How can a small helical protein grip a surface that mixes charged side chains with exposed aromatic rings? Charges need compensation when they leave water, while rings need close-fitting neighbours. This is the problem posed by a site on the target, a bacterial transcriptional regulator of the MecI family.

Target sequence: MSTPNLPGGDLELAALGALWELGPASAREVHQRIGDPRGLVYTTTAKVLDRLHEKGLVSRRREGKAFVYRAAASREAIGKERARDVVRRLLGDEPRPAMAALIDAVETVDATLLDELGRLVAQKRERKENP

Starting binder, 66 residues: SEAERRARLERVRDLIYALLYQSYYGAVDSGEFAGLSDEEFDRRFAERLQANPEYRRLMAERAALQ

This is the structural model for those sequences.
Amino acid sequence: MSTPNLPGGDLELAALGALWELGPASAREVHQRIGDPRGLVYTTTAKVLDRLHEKGLVSRRREGKAFVYRAAASREAIGKERARDVVRRLLGDEPRPAMAALIDAVETVDATLLDELGRLVAQKRERKENP
Amino acid sequence: SEAERRARLERVRDLIYALLYQSYYGAVDSGEFAGLSDEEFDRRFAERLQANPEYRRLMAERAALQ
């Protein structure tokens, strides 16, 4: 099973988030949004954007004296893949026993979440039967 | 005036970013960063900037305007 590339940490996710909000942007503009408030140097932001580009999560083109970056993955697609990755790690290689433990944990946090979980499962099954 | 000071500060910041862009991608294109850890990269890049008189002049001008 192949997992799509994901941002490697909080800073890469923040840079991608900046591009979702700004649209096409230079490394300077991303740095002003996420680097300056964090006290980071410019090269940290430049390296983060280059790593995202290597992963195919952003595209870039030269415009004049600078690259302009654009998100190549949507917020929704990344959110979906992060959620799947979290669930996969929790379930591990033996998902059925881990699923029972997950349900117990959800009930411990808030018992009313079990009703919501039941509703979401039913909703998901209905969509598969009625595509 | 305060507006003039802010405008000059922004122009100096623009020049600093342009220099950082040119320096970073110049080093990348030359292969200077091949195989370096992030820590060694940052150290060498900072040394390169501190050796650059235009960088030092712009940083001093920024400090005077802040």
């Amino acid at each position: 099973m192949s997992t799509p590339n994901l941002p490697g940490g909080d800073l890469e996710l923040a840079a991608l988030g900046a591009l979702w909000e700004l649209g096409p942007a230079s490394a300077r503009e991303v740095h002003q949004r996420i680097g300056d408030p964090r006290g980071l140097v410019y090269t940290t932001t430049a390296k983060v954007l280059d790593r995202l580009h290597e992963k195919g999560l952003v595209s870039r083109r030269r415009e004049g004296k600078a690259f302009v970056y654009r998100a190549a993955a949507s917020r929704e697609a990344i959110g979906k893949e992060r959620a799947r990755d979290v669930v996969r790690r929790l379930l591990g290689d033996e998902p059925r026993p881990a699923m029972a433990a997950l349900i117990d944990a959800v009930e411990t946090v808030d018992a009313t979440l079990l009703d919501e979980l039941g509703r979401l499962v039913a909703q998901k099954r209905e969509r598969k039967e009625n595509p | 005036s305060e507006a003039e000071r802010r405008a000059r500060l922004e122009r100096v910041r623009d020049l600093i970013y342009a220099l950082l862009y040119q320096s970073y991608y110049g080093a990348v294109d030359s292969g200077e960063f091949a195989g370096l850890s992030d820590e060694e990269f940052d150290r060498r890049f900072a040394e390169r900037l501190q050796a650059n008189p235009e960088y030092r002049r712009l940083m001093a001008e920024r400090a005077a305007l802040q």

All structures and binding changes described here are computed predictions, not observations. Each design makes one or more swaps in the parent, meaning the best binder so far, and its swaps carry forward only if it becomes the new parent.

Q: In the binder's first helix, D14Y replaces an acid with an aromatic ring, and Y24R replaces a ring with a positive charge. How does the design fare?

A: The pair is expected to hurt. Neither it nor the parent can be placed reliably on the target, so contacts cannot explain the difference.

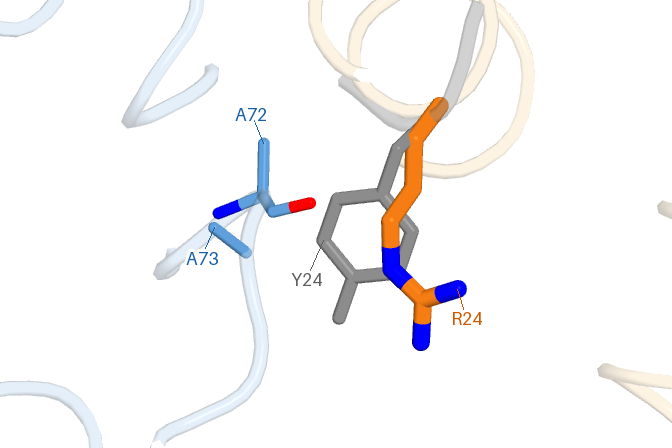
Y24R near target A72 and A73, with the old binder laid onto the new pose (old side chain gray, new one orange, target residues blue). Here and below, any dashes link polar atoms that lie close in one sampled model; the text counts only contacts that most of the models share.

Q: What happens when L20M puts a flexible methionine in place of a branched leucine in the first helix?

A: Conservative as it is, the swap is expected to hurt. The binder's placement is uncertain both before and after, leaving the cause unknown.

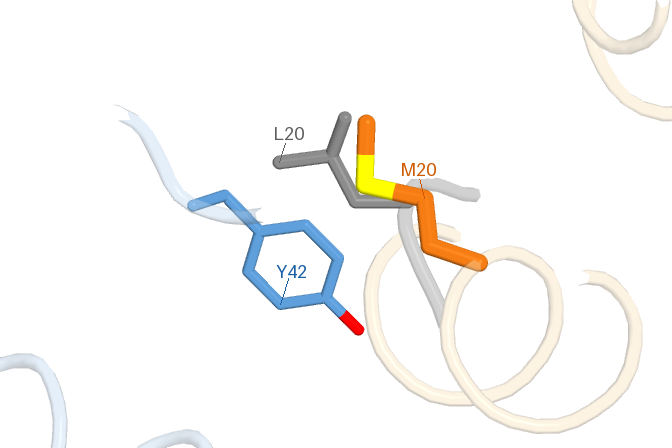
L20M beside target Y42.

Q: E10Q neutralizes an acid in the first helix, while F41Y adds a hydroxyl to a ring in the second. What follows?

A: Together they are expected to hurt. With no trustworthy arrangement of the complex, neither swap can be tied to a contact, and the starting binder remains the parent.

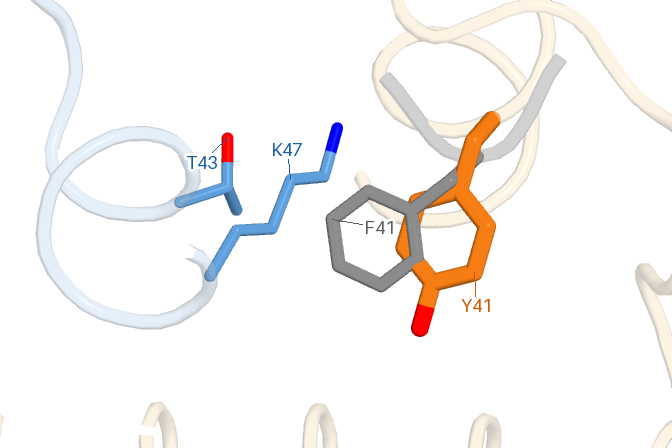
F41Y with target T43 and K47.

Q: What does Y21E do by exchanging a bulky ring in the first helix for a smaller, acidic side chain?

A: It is expected to help, and this design becomes the parent. The binder now takes a well-defined position, with its E21 resting against target A66 and hydrogen bonding to the backbone of target F67. A carboxylate is a good acceptor for an exposed backbone NH, so it may fix the helix against this strand in a way that tyrosine cannot.

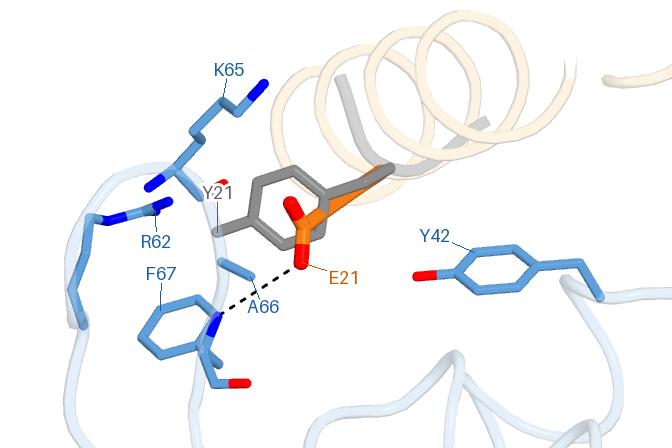
Y21E among target K65, A66 and F67.

Q: Y25F removes a hydroxyl in the first helix, and D38R reverses a charge in the second. What is their joint effect?

A: They are expected to hurt badly. In the parent, binder Y25 lies against target F67 and hydrogen bonds to target Y69, while binder D38 forms salt bridges with target K47 and R51. The new design has no dependable placement. Repulsion between arginine and those basic residues is a plausible cause, though the swaps are not separated.

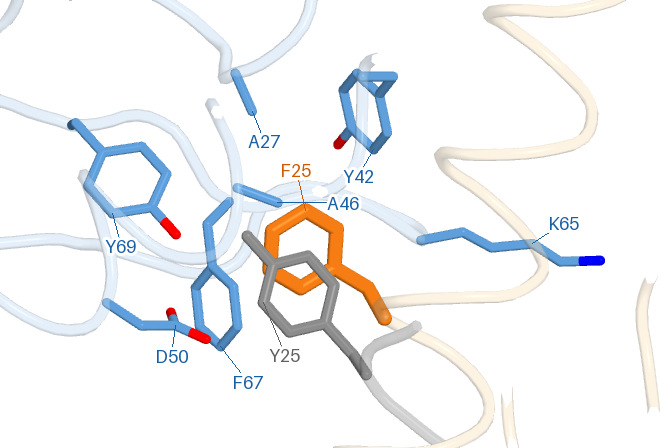
Y25F near target F67 and Y69.

Q: Suppose E21N and Y25N put short, neutral amides on successive turns of the first helix. Does the prediction move?

A: Little change is expected. Binder N21 hydrogen bonds to the backbone of target K65 instead of F67. Binder N25 only grazes target F67 and lacks the tyrosine's bond to target Y69. The alternative backbone bond may compensate, but the contacts do not fully explain why losing the ring costs so little. The parent stays.

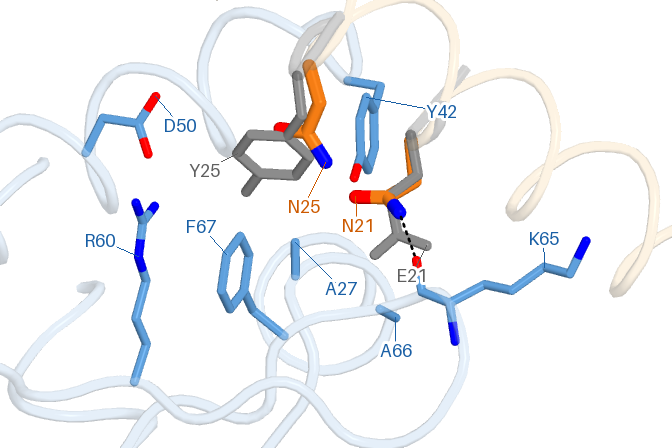
Y25N and E21N with target R60, K65, A66 and F67.

Q: R13I and Y25F both make the first helix less polar. How does this design compare?

A: It is expected to help greatly, and both swaps enter the parent. Binder R13 only brushes target R28, whereas I13 settles against it, plausibly replacing like-charge repulsion with nonpolar contact. Binder F25 gives up the bond to target Y69 but lies against target R60 as well as F67. Binder E21 also gains close contact with target F67. Neither swap can be credited alone.

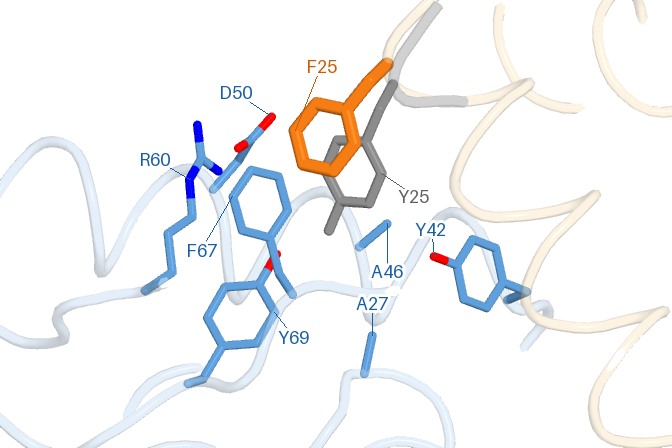
Y25F among target R60, F67 and Y69.

Q: What if Y17F and Y24F strip the hydroxyls from two tyrosines in the first helix?

A: This is expected to hurt a great deal. Binder F17 still meets target R28 and Y42 but loses the tyrosine's contact with target H31. Binder F24 stays against target A46, K47 and D50 but cannot hydrogen bond to D50. Since both rings remain at the interface, at least one hydroxyl seems important, perhaps because covering an acid without offering it a donor is costly.

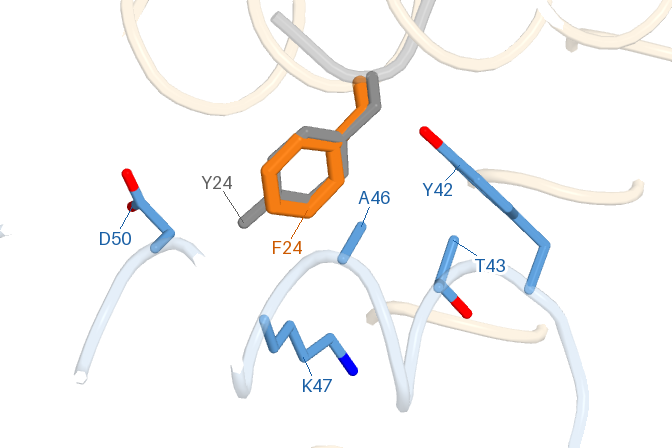
Y24F facing target A46, K47 and D50.

Q: Does L49M, an exchange of hydrophobic side chains in the second helix, alter predicted binding?

A: It is expected to make no real difference. Neither side chain keeps in touch with the target, and methionine probably fills leucine's place within the binder adequately.

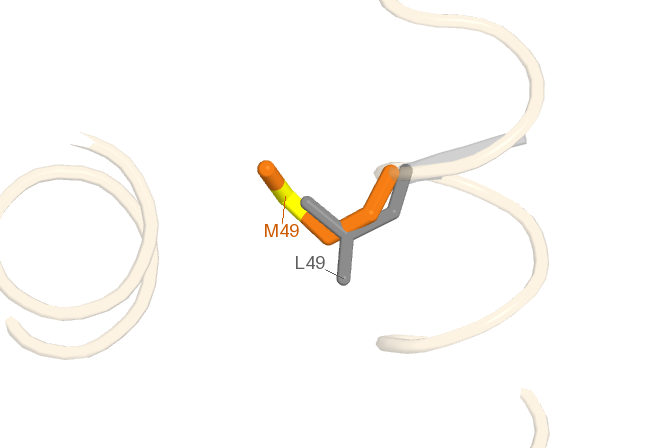
L49M, with no target residue near enough to draw.

Q: A18G removes a methyl group from the first helix. What is the result?

A: The expected effect is neutral. Binder A18 touches target K65, whereas glycine has no lasting contact, and binder E21 loses its snug fit against target F67. These contacts appear to contribute little. The parent keeps alanine.

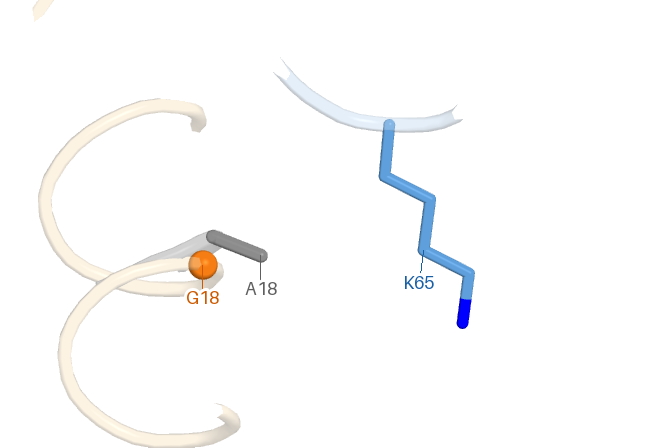
A18G beside target K65.

Q: How does the binder respond to E10W, which replaces an acid early in the first helix with a large aromatic group?

A: The swap is expected to hurt severely. Binder E10 forms a salt bridge with target R28, while tryptophan finds no steady partner. The losses spread: binder I13, E21 and F41 no longer nestle against target R28, F67 and K47, respectively, although binder D38 gains contact with that lysine. The salt bridge may hold this end of the helix in position for the rest of the interface.

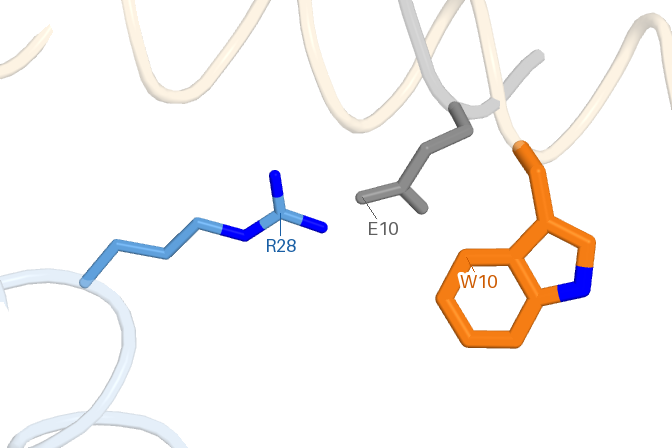
E10W beside target R28.

Q: Within the first helix, L20K introduces a positive charge and A27I adds nonpolar bulk. What comes of the combination?

A: It is expected to help, giving a new parent. Binder K20 lies against target Y42 as leucine does, and lysine can offer a hydrocarbon stem while leaving its charge in water. Binder position 27 has no persistent target contact either way. Elsewhere, binder F45 gains contact with target Y42, and a backbone hydrogen bond between binder D38 and target K47 disappears. A small shift of the helices may be responsible, but either swap could drive it.

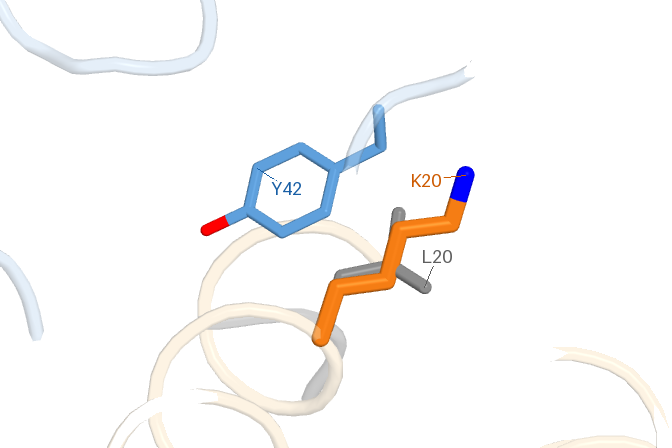
L20K next to target Y42.

Q: Y17L removes a ring from the first helix, and K20F adds one a turn later. How does that trade work out?

A: The trade is expected to hurt sharply. The parent's Y17 spans target R28, H31 and Y42, and its K20 also meets target Y42. After the swaps, the binder cannot be positioned with confidence. Leucine may be unable to replace tyrosine's broad face and polar tip, though K20F could contribute.

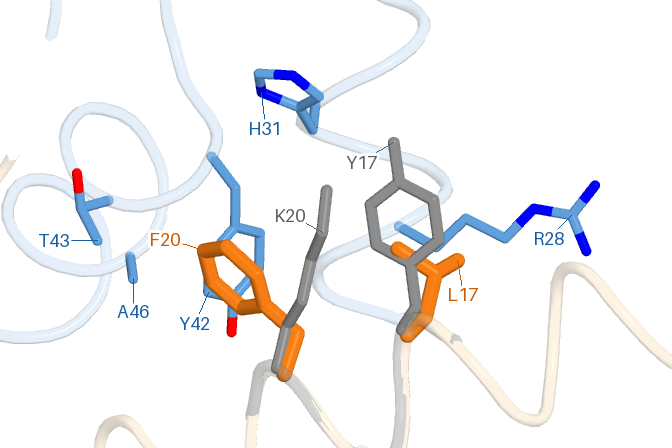
Y17L and K20F laid onto the parent's pose, near target R28, H31 and Y42.

Q: What happens when A18G in the first helix is combined with L49M in the second?

A: Binding is expected to stay about level. The binder loses a faint contact with target K65, and its position 49 remains off the interface. Binder E21 fits less closely against target F67, while the backbone hydrogen bond between binder D38 and target K47 returns. These shifts seem either minor or offsetting.

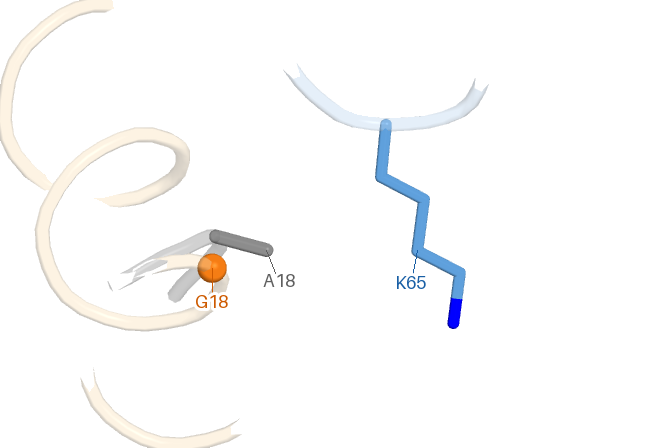
A18G near target K65.

Q: K20W puts a large ring in the first helix, alongside L49M in the second. What is predicted?

A: The pair is expected neither to help nor to hurt. Binder W20 takes over lysine's contact with target Y42, binder M49 has no steady target partner, and binder D38 regains its backbone bond with target K47. Room for tryptophan here suggests, without proving, that Y17L is the costlier half of the earlier pairing with K20F.

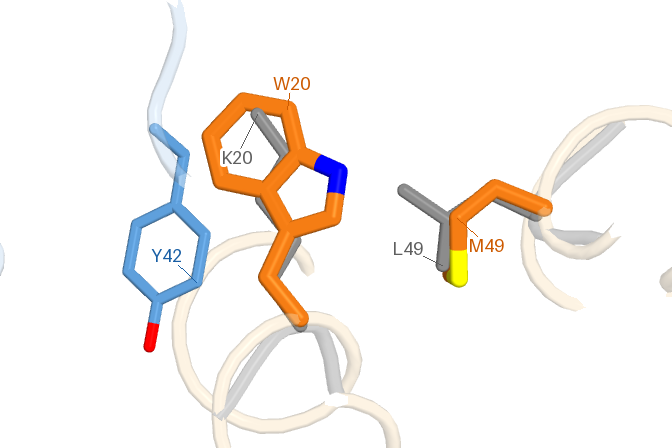
K20W and L49M, with target Y42.

Q: And if K20W is paired with A18G, adding bulk at one point of the first helix and trimming it at another?

A: No appreciable change is expected. Binder W20 again meets target Y42, and G18 loses the light touch on target K65. The backbone bond between binder D38 and target K47 returns, while binder E21 and D42 ease away from target F67 and V41, respectively. The larger ring apparently offers no net advantage.

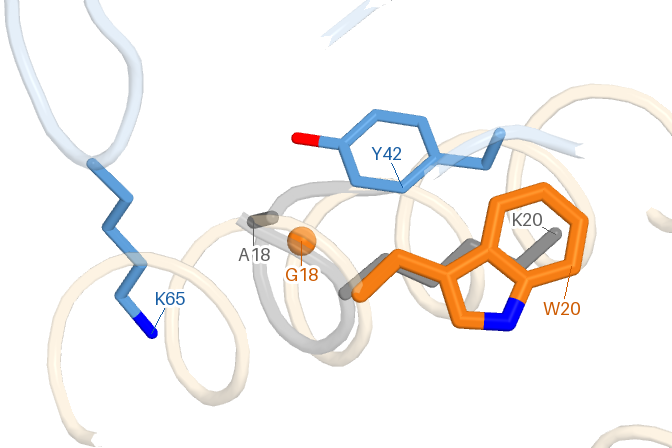
K20W and A18G with target Y42 and K65.

Q: What does A18G do by itself in the first helix of the present parent?

A: Predicted binding is essentially unchanged. The glancing contact with target K65 goes, as does the close fit of binder E21 against target F67. That fit loosens in every design with this glycine, so it appears dispensable.

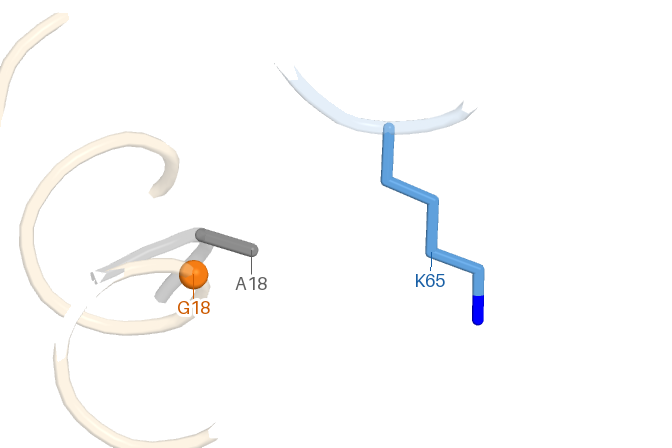
A18G and target K65.

Q: How does this parent take L49M alone in its second helix?

A: The swap is expected to be neutral. Neither leucine nor methionine engages the target steadily, so the interface has little apparent reason to distinguish them.

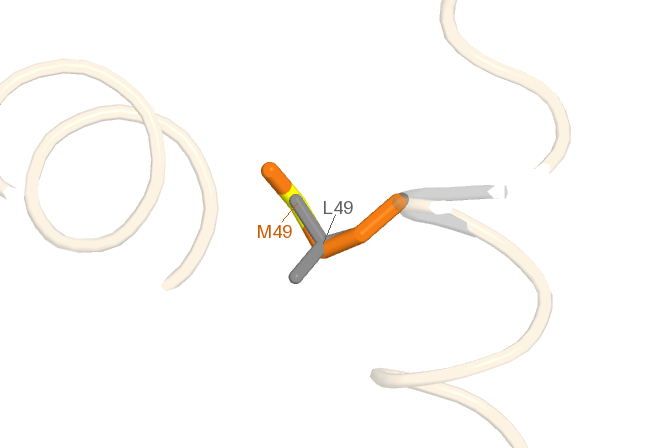
L49M, too far from the target for any of its residues to be drawn.

Q: F41W enlarges an aromatic side chain in the second helix. What is the effect?

A: The design is expected to perform much like the parent, which is retained. Either ring rests against target T43 and K47. Tryptophan reaches no new partner, suggesting that phenylalanine already covers the useful surface.

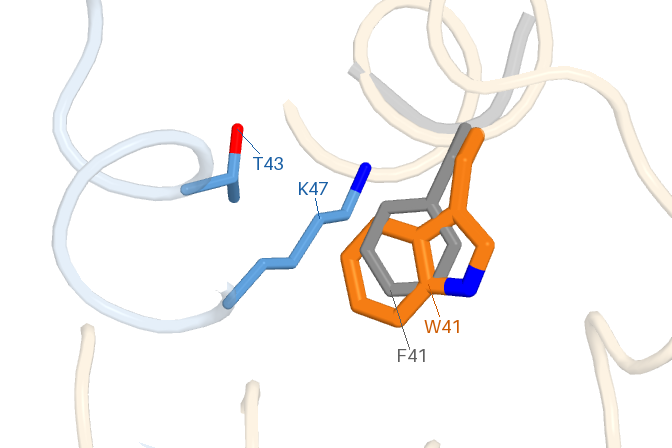
F41W against target T43 and K47.

The best design overall carries R13I, L20K, Y21E, Y25F and A27I. It is predicted to bind far better than the starting binder, with a confidently modelled interface.

Final sequence: SEAERRARLERVIDLIYALKEQSYFGIVDSGEFAGLSDEEFDRRFAERLQANPEYRRLMAERAALQ

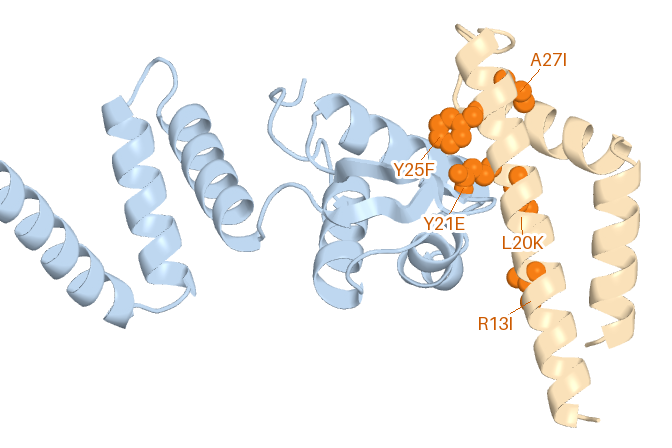
The whole final complex, with the target pale blue, the binder pale orange and side chains that differ from the start as orange spheres.

The predictions favor a binder that meets this target's basic residues with acids and nonpolar surface. Around target R28, that means binder E10 and D14 for salt bridges and an uncharged I13 alongside. Around target K47, it means binder D38 and D42, with the rings of binder F41 and F45 covering nearby target T43. The roles of binder D14, D42 and F45 rest on modelled contacts alone.

At the centre, the predictions favor tyrosines at binder positions 17 and 24, the first spanning target R28, H31 and Y42, the second hydrogen bonding to target D50. Binder position 21 suits a polar side chain that can bond to the backbone around target K65 to F67. Binder F25 covers target R60 and F67, although its benefit appears only together with I13. Binder position 20 accepts lysine or tryptophan against target Y42, and the gain with lysine is inseparable from A27I.

The changes to avoid, by these predictions, are trading binder E10 for a bulky ring, removing both central tyrosine hydroxyls and, less certainly, replacing binder Y17 with leucine or placing a positive charge opposite target K47 and R51. Little is expected from the swaps tried at binder positions 18 and 49, or from enlarging binder F41 to tryptophan.